# Shaping a nanobody against a Clostridium DUF7210 protein

How can a binder grip a surface that mixes charge, polar groups and greasy patches? This site on a DUF7210 domain-containing protein from Clostridium sets lysines and acidic residues among hydrophobic side chains and exposed backbone. Covering a hydrophobic group is usually favorable, but a polar group stripped of water needs a new partner.

Target sequence: MASKKDIEMVKVKALKNIKYNTTIVNADDEFEINKVDEEELVKNNLVKVLEVIITQEEEKTNTEESK

Starting nanobody (VHH): QVQLQESGGGLVQAGGSLRLSCAASGGTSSIDDMAWFRQAPGKAREFAAGIVVENGAADYEDSVKGRFTISRDNAKNTMYLQMNSLKPEDTAVYYCAANIPRIAINFGSEDSYDYWGKGTQVTVSS

Structure prediction before any mutation:
């Protein structure tokens, strides 16, 4: 589960008003895309990469840490 | 080939309403998105409203928000633009546009659309 649950998402910033899949994202908004889509969206100047995210089914992994 | 035909344009007084229609025909099952663009005299053609065919999500240029409503009748393959509270600055040729599937597009850019109608004139008098 842990390693096979490592879904590589990329946090990006929309450079334009875009449609990603069926979702409308406004310019300057931050959102997540699947890592496999990163190259195409960056190449087409639609997004700017902010960070790579490894998703563990939890959207707030660091916020939920109980260390 | 997808073909788009606009109708419903005309002359209207400020404060009035018009409803534009865009009938799509041909291979319409491959259309992801549709949009209305407009070109005012002396200006570049600009996005007015767009709609995602699959789920009906819509977006609008700021100057038309609250006055214009985009919609689609999937059974008729027809998109509509309901224009209320029209102003002289809404005077433009209105174009229907549609695209084929892509993972992502610049929704408000002309370059994102593959099919275009010939346009319909809307004139709003003071």

All structures and binding outcomes here are computed rather than measured. Residues are numbered sequentially along each chain, without an antibody numbering scheme.

The binder's CDR3 loop pairs backbone to backbone with target N17, K19 and N21, along a short strand and its flanking loops. CDR1 faces the side chain of target K19, and CDR2 reaches target T22 and I24. Each mutant is built on and compared with the reference, the best design so far, which begins as the starting nanobody.

## A58P/F107G

Problem: Binder A58 in CDR2 grazes target I24. F107 in CDR3 rests on target I18 and I24 and makes a backbone hydrogen bond with N17. Is A58P/F107G harmful or helpful?

Solution: Very harmful, the prediction says, and no reliable complex emerges. Glycine removes the ring covering the isoleucines, while proline constrains the backbone. Either could be responsible.

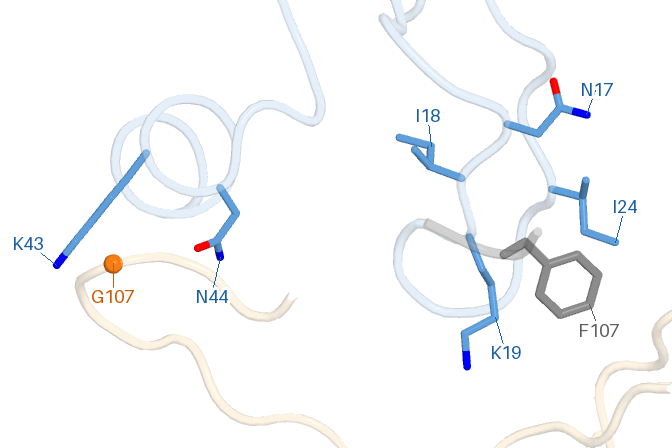
F107G, laid onto the earlier design's pose near target N17, I18 and I24, with the old side chain gray, the new one orange and target residues blue. In every panel, a dashed line is a polar contact in that particular model; only those that persist from model to model count as bonds in the text.

## D32Q/I103M

Problem: Binder D32 in CDR1 forms a salt bridge with target K19. I103 in CDR3 lies against target Y20 and D37 and pairs with the N21 backbone. True or false: D32Q/I103M would cost some binding.

Solution: True, predicted binding is lost. M103 extends to target E40 and L41, but Q32 offers K19 a neutral hydrogen bond in place of a salt bridge. The missing charge is a plausible cause.

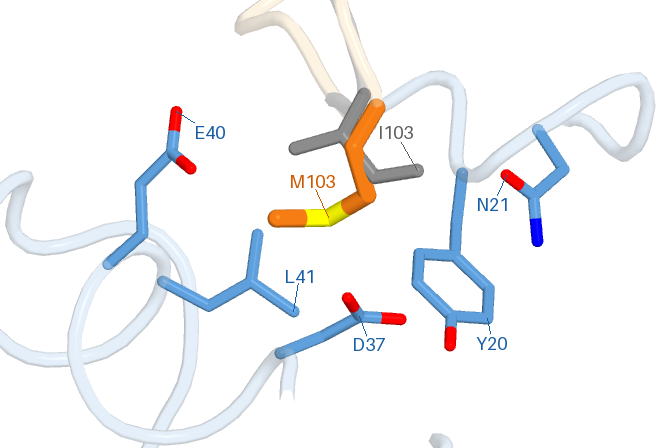
I103M beside target Y20, N21, D37, E40 and L41.

## V52L/N55Q

Problem: In CDR2, binder V52 nestles against target K19, T22 and I24, and N55 hydrogen-bonds to the T22 backbone. Does V52L/N55Q bind less well than the reference?

Solution: Yes, far less well in the model, which cannot place it convincingly. Both side chains grow by a carbon, which may crowd a snug spot or misalign the hydrogen bond.

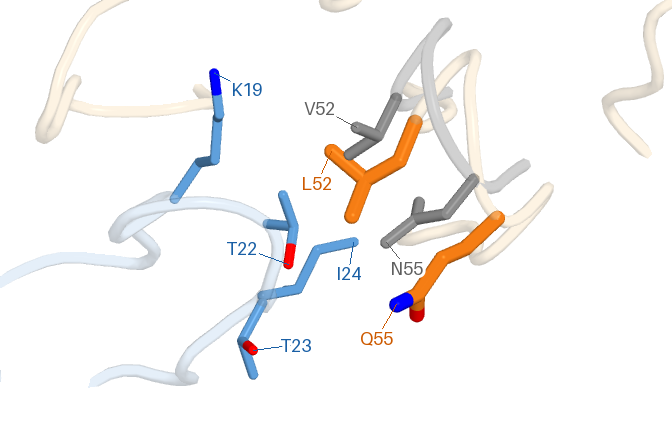
V52L/N55Q near target K19, T22 and I24.

## I103M

Problem: Binder I103 touches target Y20, N21 and D37. Determine whether binding rises after I103M alone.

Solution: No, predicted binding stays about flat, and the reference stands. Methionine adds contact with target E40 and L41 on a helix, while binder A104 loses L41, so the changes may cancel. This points to D32Q as the costly half of the earlier pair.

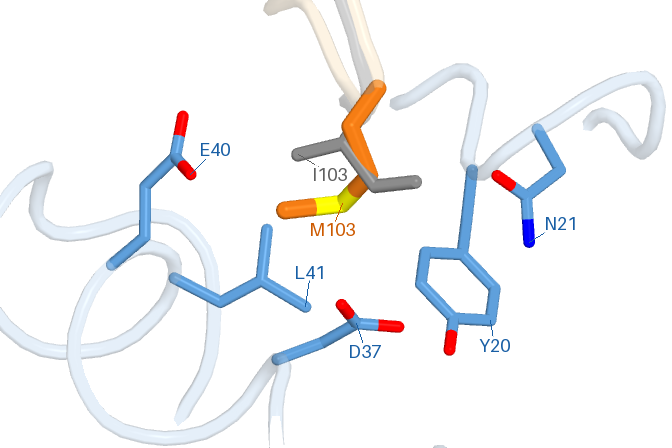
I103M with target Y20, D37, E40 and L41.

## I105Y

Problem: Binder I105 in CDR3 holds target K19 through a backbone hydrogen bond. Is I105Y harmful or helpful?

Solution: Harmful here, going by the prediction. Tyrosine keeps the bond and also leans on K19, so the contacts do not explain the loss.

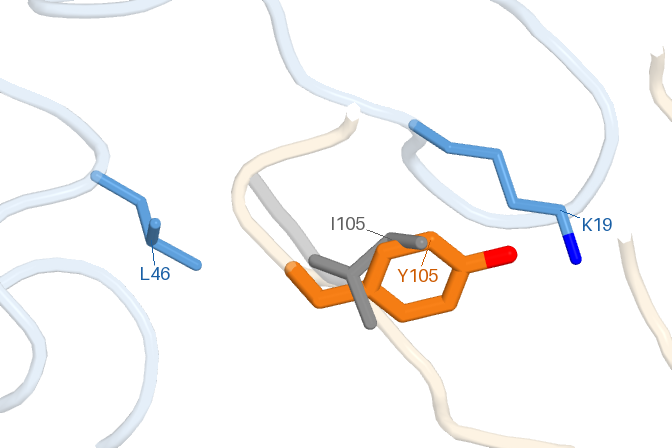
I105Y near target K19 and L46.

## I105L/F107Y

Problem: Binder I105 and F107 pair with the backbone of target K19 and N17, and F107 covers I18 and I24. True or false: I105L/F107Y would cost some binding.

Solution: True, the predicted loss is large, and the docking is uncertain. Leucine shifts a branch point, and tyrosine may push a hydroxyl into hydrophobic surroundings. The two effects cannot be separated.

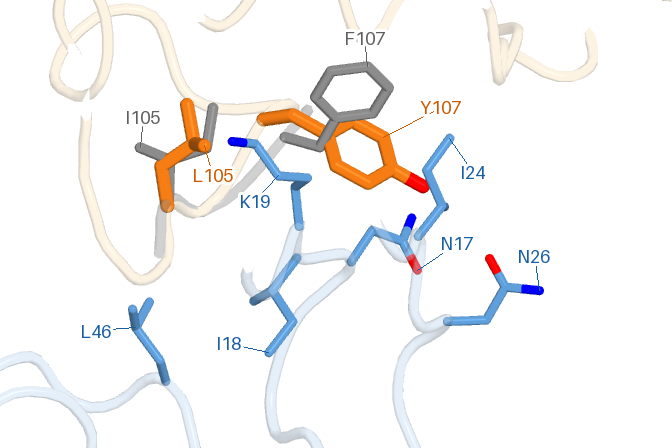
I105L/F107Y near target N17, I18, K19 and I24.

## D32Y/I105W

Problem: Binder D32 meets the charge of target K19, and I105 meets its backbone. Does D32Y/I105W bind less well than the reference?

Solution: Yes, much less well by prediction, with no dependable pose. Removing an acid while adding bulky rings around the same lysine probably harms both charge pairing and fit.

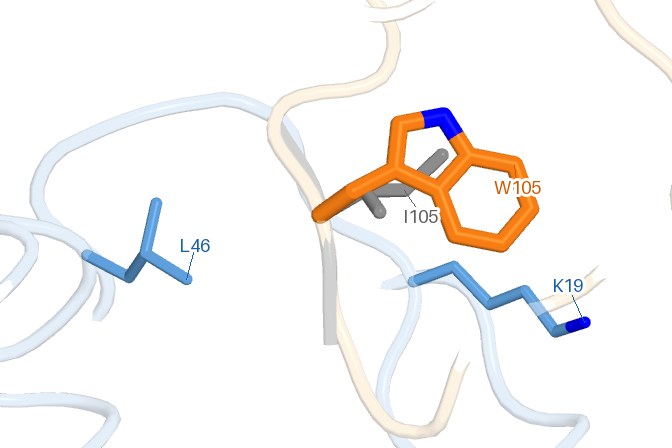
I105W near target K19 and L46.

## D33R

Problem: Binder D33 in CDR1 presses against target K19 and forms a salt bridge with it. Determine whether binding rises after D33R.

Solution: No, predicted binding falls sharply, and the model finds no trustworthy arrangement. This lone swap puts a long, positive side chain beside a positive lysine, likely turning attraction into repulsion.

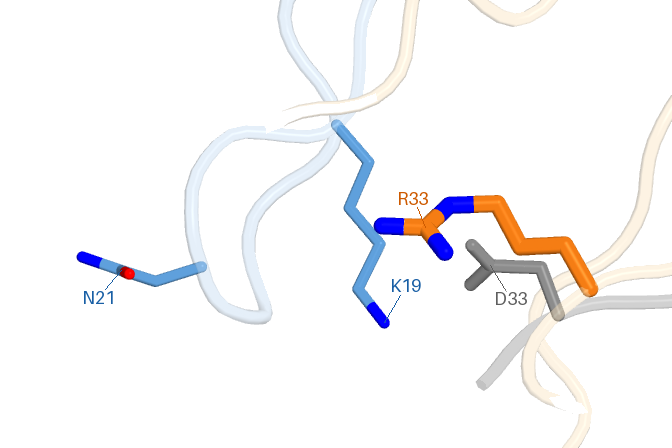
D33R near target K19 and N21.

## D33R/E54F

Problem: Binder D33 pairs with target K19, while E54 in CDR2 rests on target T22. Is D33R/E54F harmful or helpful?

Solution: Severely harmful, as modelled, with the pose again unresolved. D33R alone already does this, so all we learn about phenylalanine is that it provides no rescue.

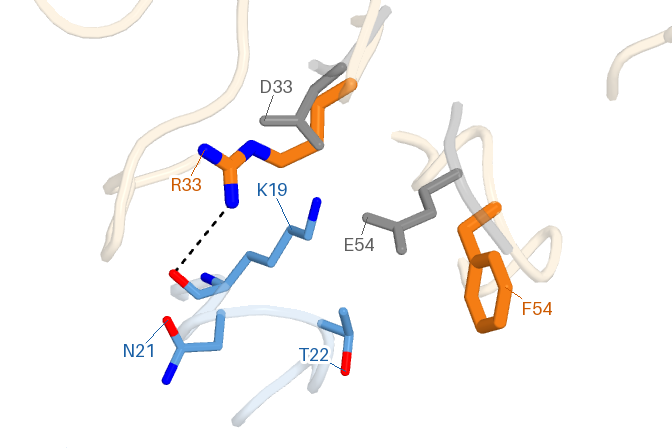
D33R/E54F near target K19, N21 and T22.

## D59N/A104P

Problem: Binder D59 in CDR2 touches target I24, and A104 in CDR3 tucks against target Y20 and L41. True or false: D59N/A104P would cost some binding.

Solution: True, much of the predicted binding goes, and no credible complex forms. Proline could distort the stretch of CDR3 that pairs with the target backbone, although D59N may contribute.

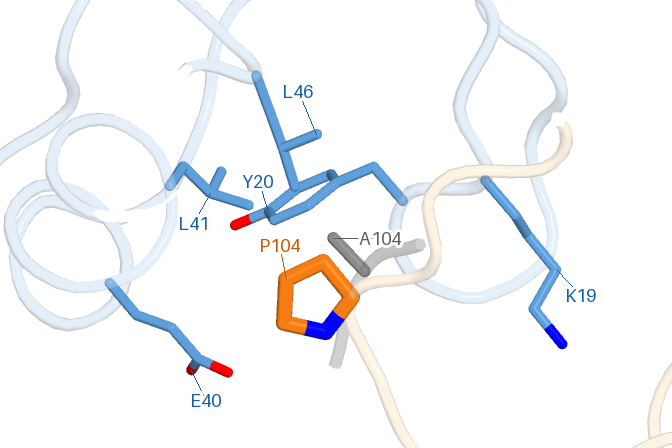
A104P near target K19, Y20 and L41.

## A104L

Problem: The methyl group of binder A104 sits against target Y20 and L41. Does A104L bind less well than the reference?

Solution: Yes, far less well in the calculation, which settles on no clear pose. Leucine suits these neighbors chemically, so size is the likely trouble: the space seems to admit little more than a methyl.

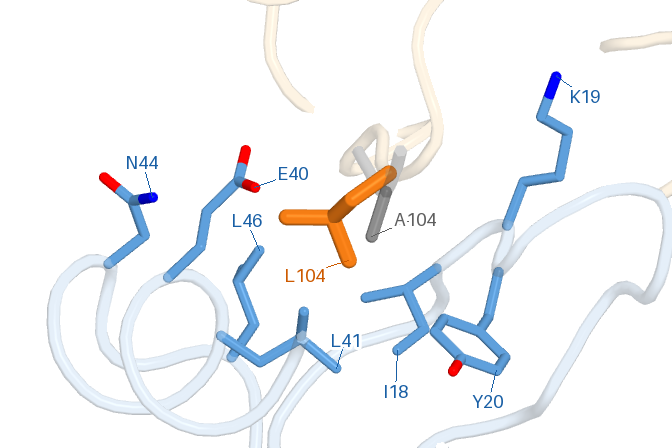
A104L among target I18, Y20, L41 and L46.

## D33T/A57G

Problem: Binder D33 forms a salt bridge with target K19, and A57 in CDR2 contacts target I24. Determine whether binding rises after D33T/A57G.

Solution: No, computed binding falls. T33 only brushes K19, and G57 hardly reaches I24. Binder R102 gains a hydrogen bond to K19 involving backbone, but that probably cannot replace the salt bridge.

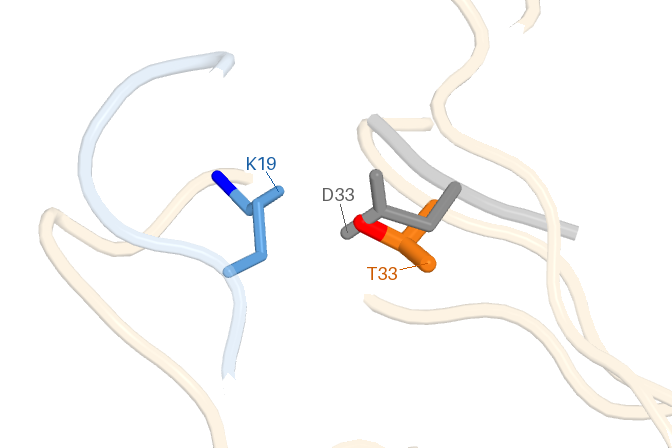
D33T beside target K19.

## D59S/N106D

Problem: Binder D59 lies against target I24, and N106 in CDR3 against target K16. Is D59S/N106D harmful or helpful?

Solution: Helpful, the prediction says, and this mutant becomes the reference. Both positions keep their partners. An acid near K16 may add attraction, though no salt bridge appears, and serine removes a charge from beside hydrophobic I24. Either swap could supply the gain.

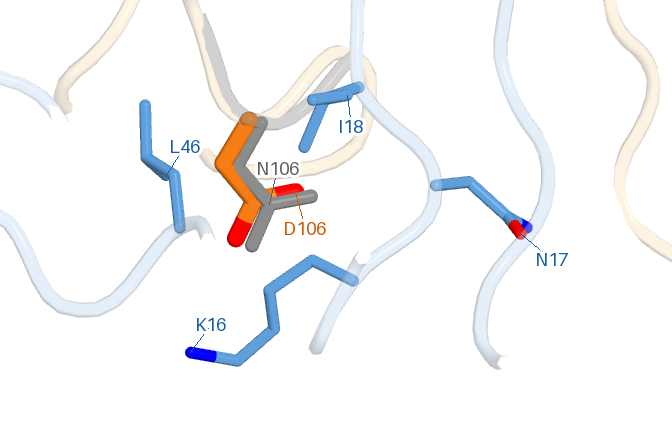
N106D near target K16, N17 and L46.

## A57I/D106K

Problem: In the new reference, binder A57 skims target I24, and D106 rests on target K16. True or false: A57I/D106K would cost some binding.

Solution: True, predicted binding drops steeply, leaving no believable pose. Lysine would face another positive charge, and isoleucine may be too bulky beside I24.

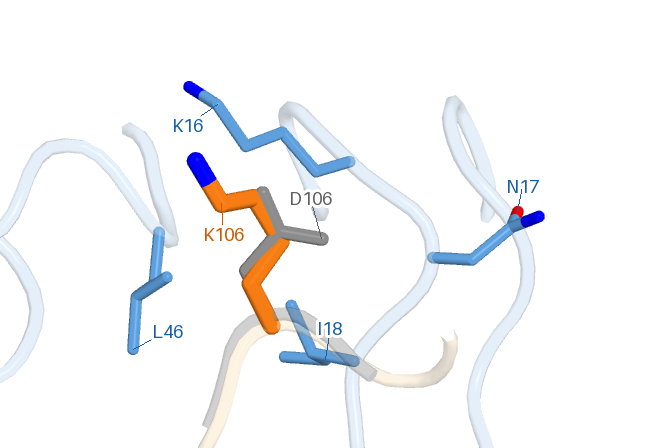
D106K near target K16, N17 and L46.

## V52Y/N55F

Problem: Binder V52 contacts target K19, T22 and I24, and N55 hydrogen-bonds to the T22 backbone. Does V52Y/N55F bind less well than the reference?

Solution: Yes, far less well as modelled. Y52 loses I24, and F55 touches T22 but its ring cannot make the hydrogen bond. Binder E54 and S59 also lose target contact, although F107 picks up I18. The rings may be prying CDR2 away.

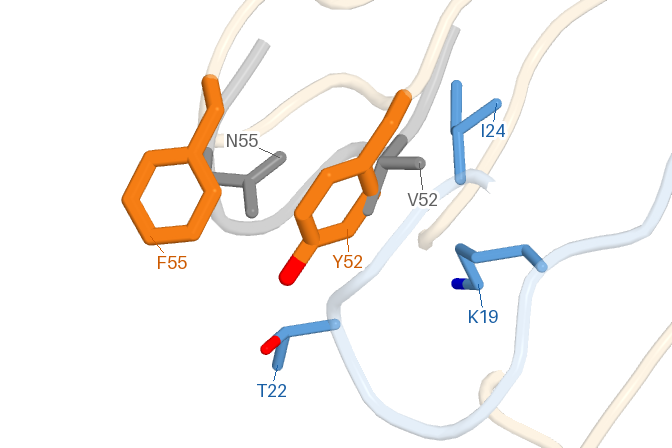
V52Y/N55F beside target K19, T22 and I24.

## N55D/F107E

Problem: Binder N55 bonds to the backbone of target T22. F107 pairs with the target N17 backbone and covers I24. Determine whether binding rises after N55D/F107E.

Solution: No, predicted binding falls a long way. D55 loses the hydrogen bond, perhaps because aspartate lacks a side-chain donor. E107 keeps its backbone bond and touches N17, I18 and I24, but a charge against isoleucines is probably costly.

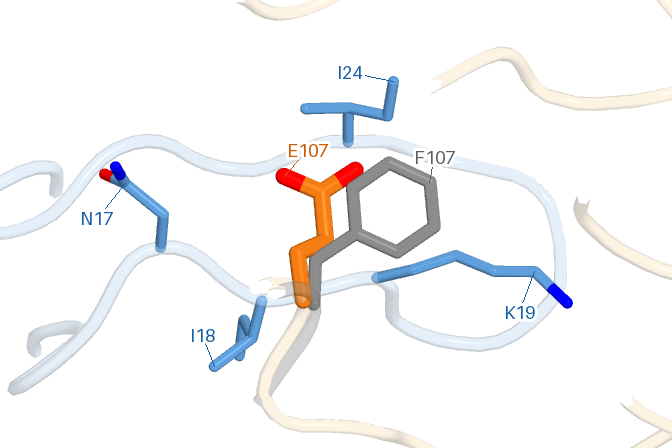
F107E beside target N17, I18 and I24.

## D32N/I105T

Problem: Binder D32 makes a salt bridge with target K19, while I105 now both pairs with its backbone and leans on it. Is D32N/I105T harmful or helpful?

Solution: Harmful, by prediction. N32 makes a neutral hydrogen bond, and T105 retains only the backbone link. Binder V52 loses target T22, while D106 gains L46 and F107 gains I18. As with D32Q, the weakened hold on K19 is the likely cost.

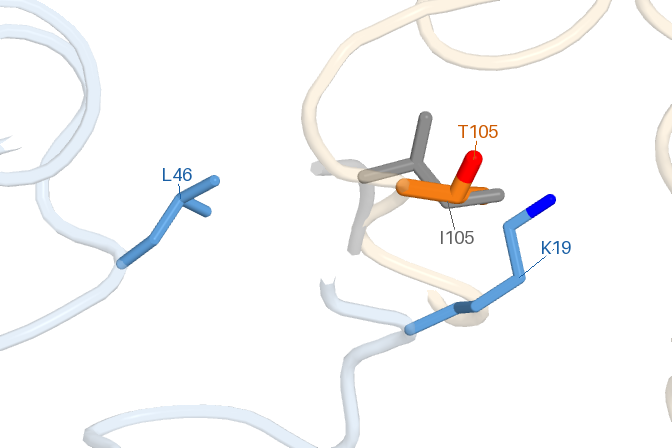
I105T near target K19 and L46.

## N55H/I105Y

Problem: Binder N55 hydrogen-bonds to the target T22 backbone, and I105 both bonds to and rests on target K19. True or false: N55H/I105Y would cost some binding.

Solution: False; it gains predicted binding and becomes the reference. H55 and Y105 preserve those interactions. Binder I103 now lies against target N21 and F107 against I18, while V52 loses T22 and S59 loses I24. Since I105Y alone hurt the starting design, the gain may come from histidine, which can still donate a hydrogen bond, or from tyrosine fitting better in its altered surroundings.

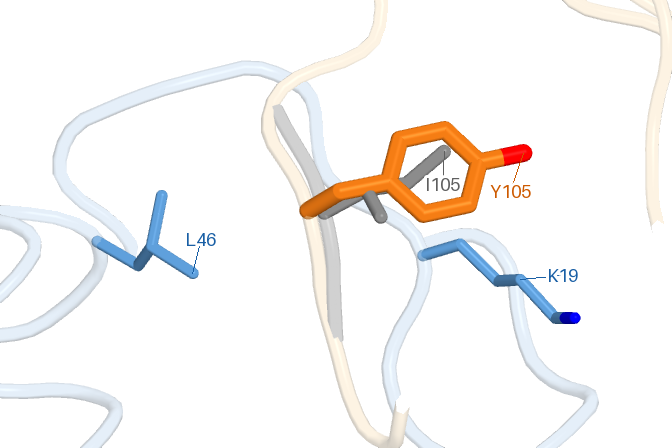
I105Y beside target K19 and L46.

## A57G

Problem: In this reference, binder A57 sits against target I24. Does A57G bind less well?

Solution: No, it is predicted to bind better, and the swap is kept. G57 scarcely meets I24, binder F107 gains contact with target N17, and I103 lies less closely on N21 while keeping its backbone bond. Dropping the methyl may let the loops settle, though the contacts offer no clear reason. The result suggests that D33T drove the loss in D33T/A57G.

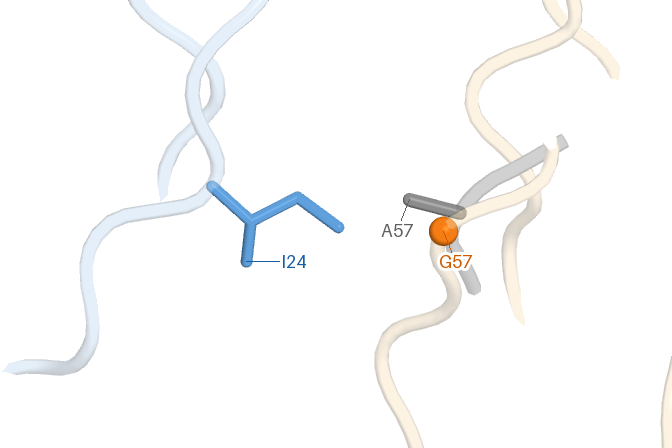
A57G beside target I24.

## What the target wants

The best design overall carries N55H/A57G/D59S/I105Y/N106D. It has a confidently modelled interface and is predicted to bind far better than the starting nanobody.

Final sequence: QVQLQESGGGLVQAGGSLRLSCAASGGTSSIDDMAWFRQAPGKAREFAAGIVVEHGGASYEDSVKGRFTISRDNAKNTMYLQMNSLKPEDTAVYYCAANIPRIAYDFGSEDSYDYWGKGTQVTVSS

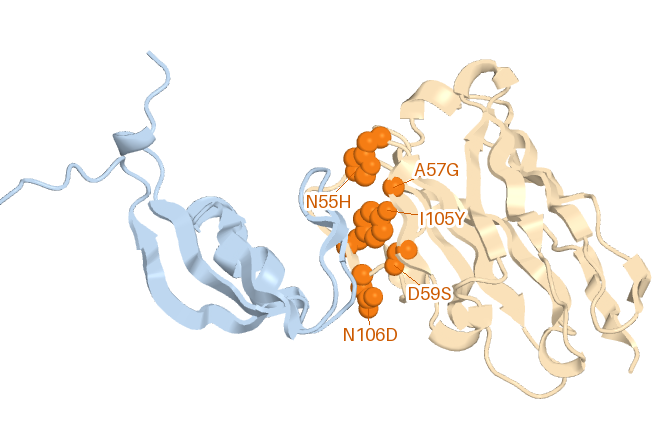
The whole final complex, with the target pale blue, the binder pale orange and side chains that differ from the start as orange spheres.

The predictions favor an interface centered on target K19, with acids at binder positions 32 and 33 meeting its charge. Every mutant that neutralizes or reverses either acid fares worse.

In CDR3, they favor preserving the backbone pairing of binder 103, 105 and 107 with target N21, K19 and N17. Position 103 accepts isoleucine or methionine, while 104 seems to need a small side chain against target Y20 and L41. Phenylalanine at 107 covers target I18 and I24. Tyrosine at 105 depends on context, and aspartate at 106 appears suited to target K16, though it is never tested alone.

In CDR2, the favored combination is compact valine at 52, a hydrogen-bonding side chain such as histidine at 55 for the target T22 backbone, glycine at 57 and serine at 59. Of these, only glycine's benefit is isolated.

The clearest things to avoid are a positive charge at binder 33 and bulk at 104. Paired swaps also caution against lysine at 106, larger residues at 52 or 57, proline at 58 or 104, and replacing F107.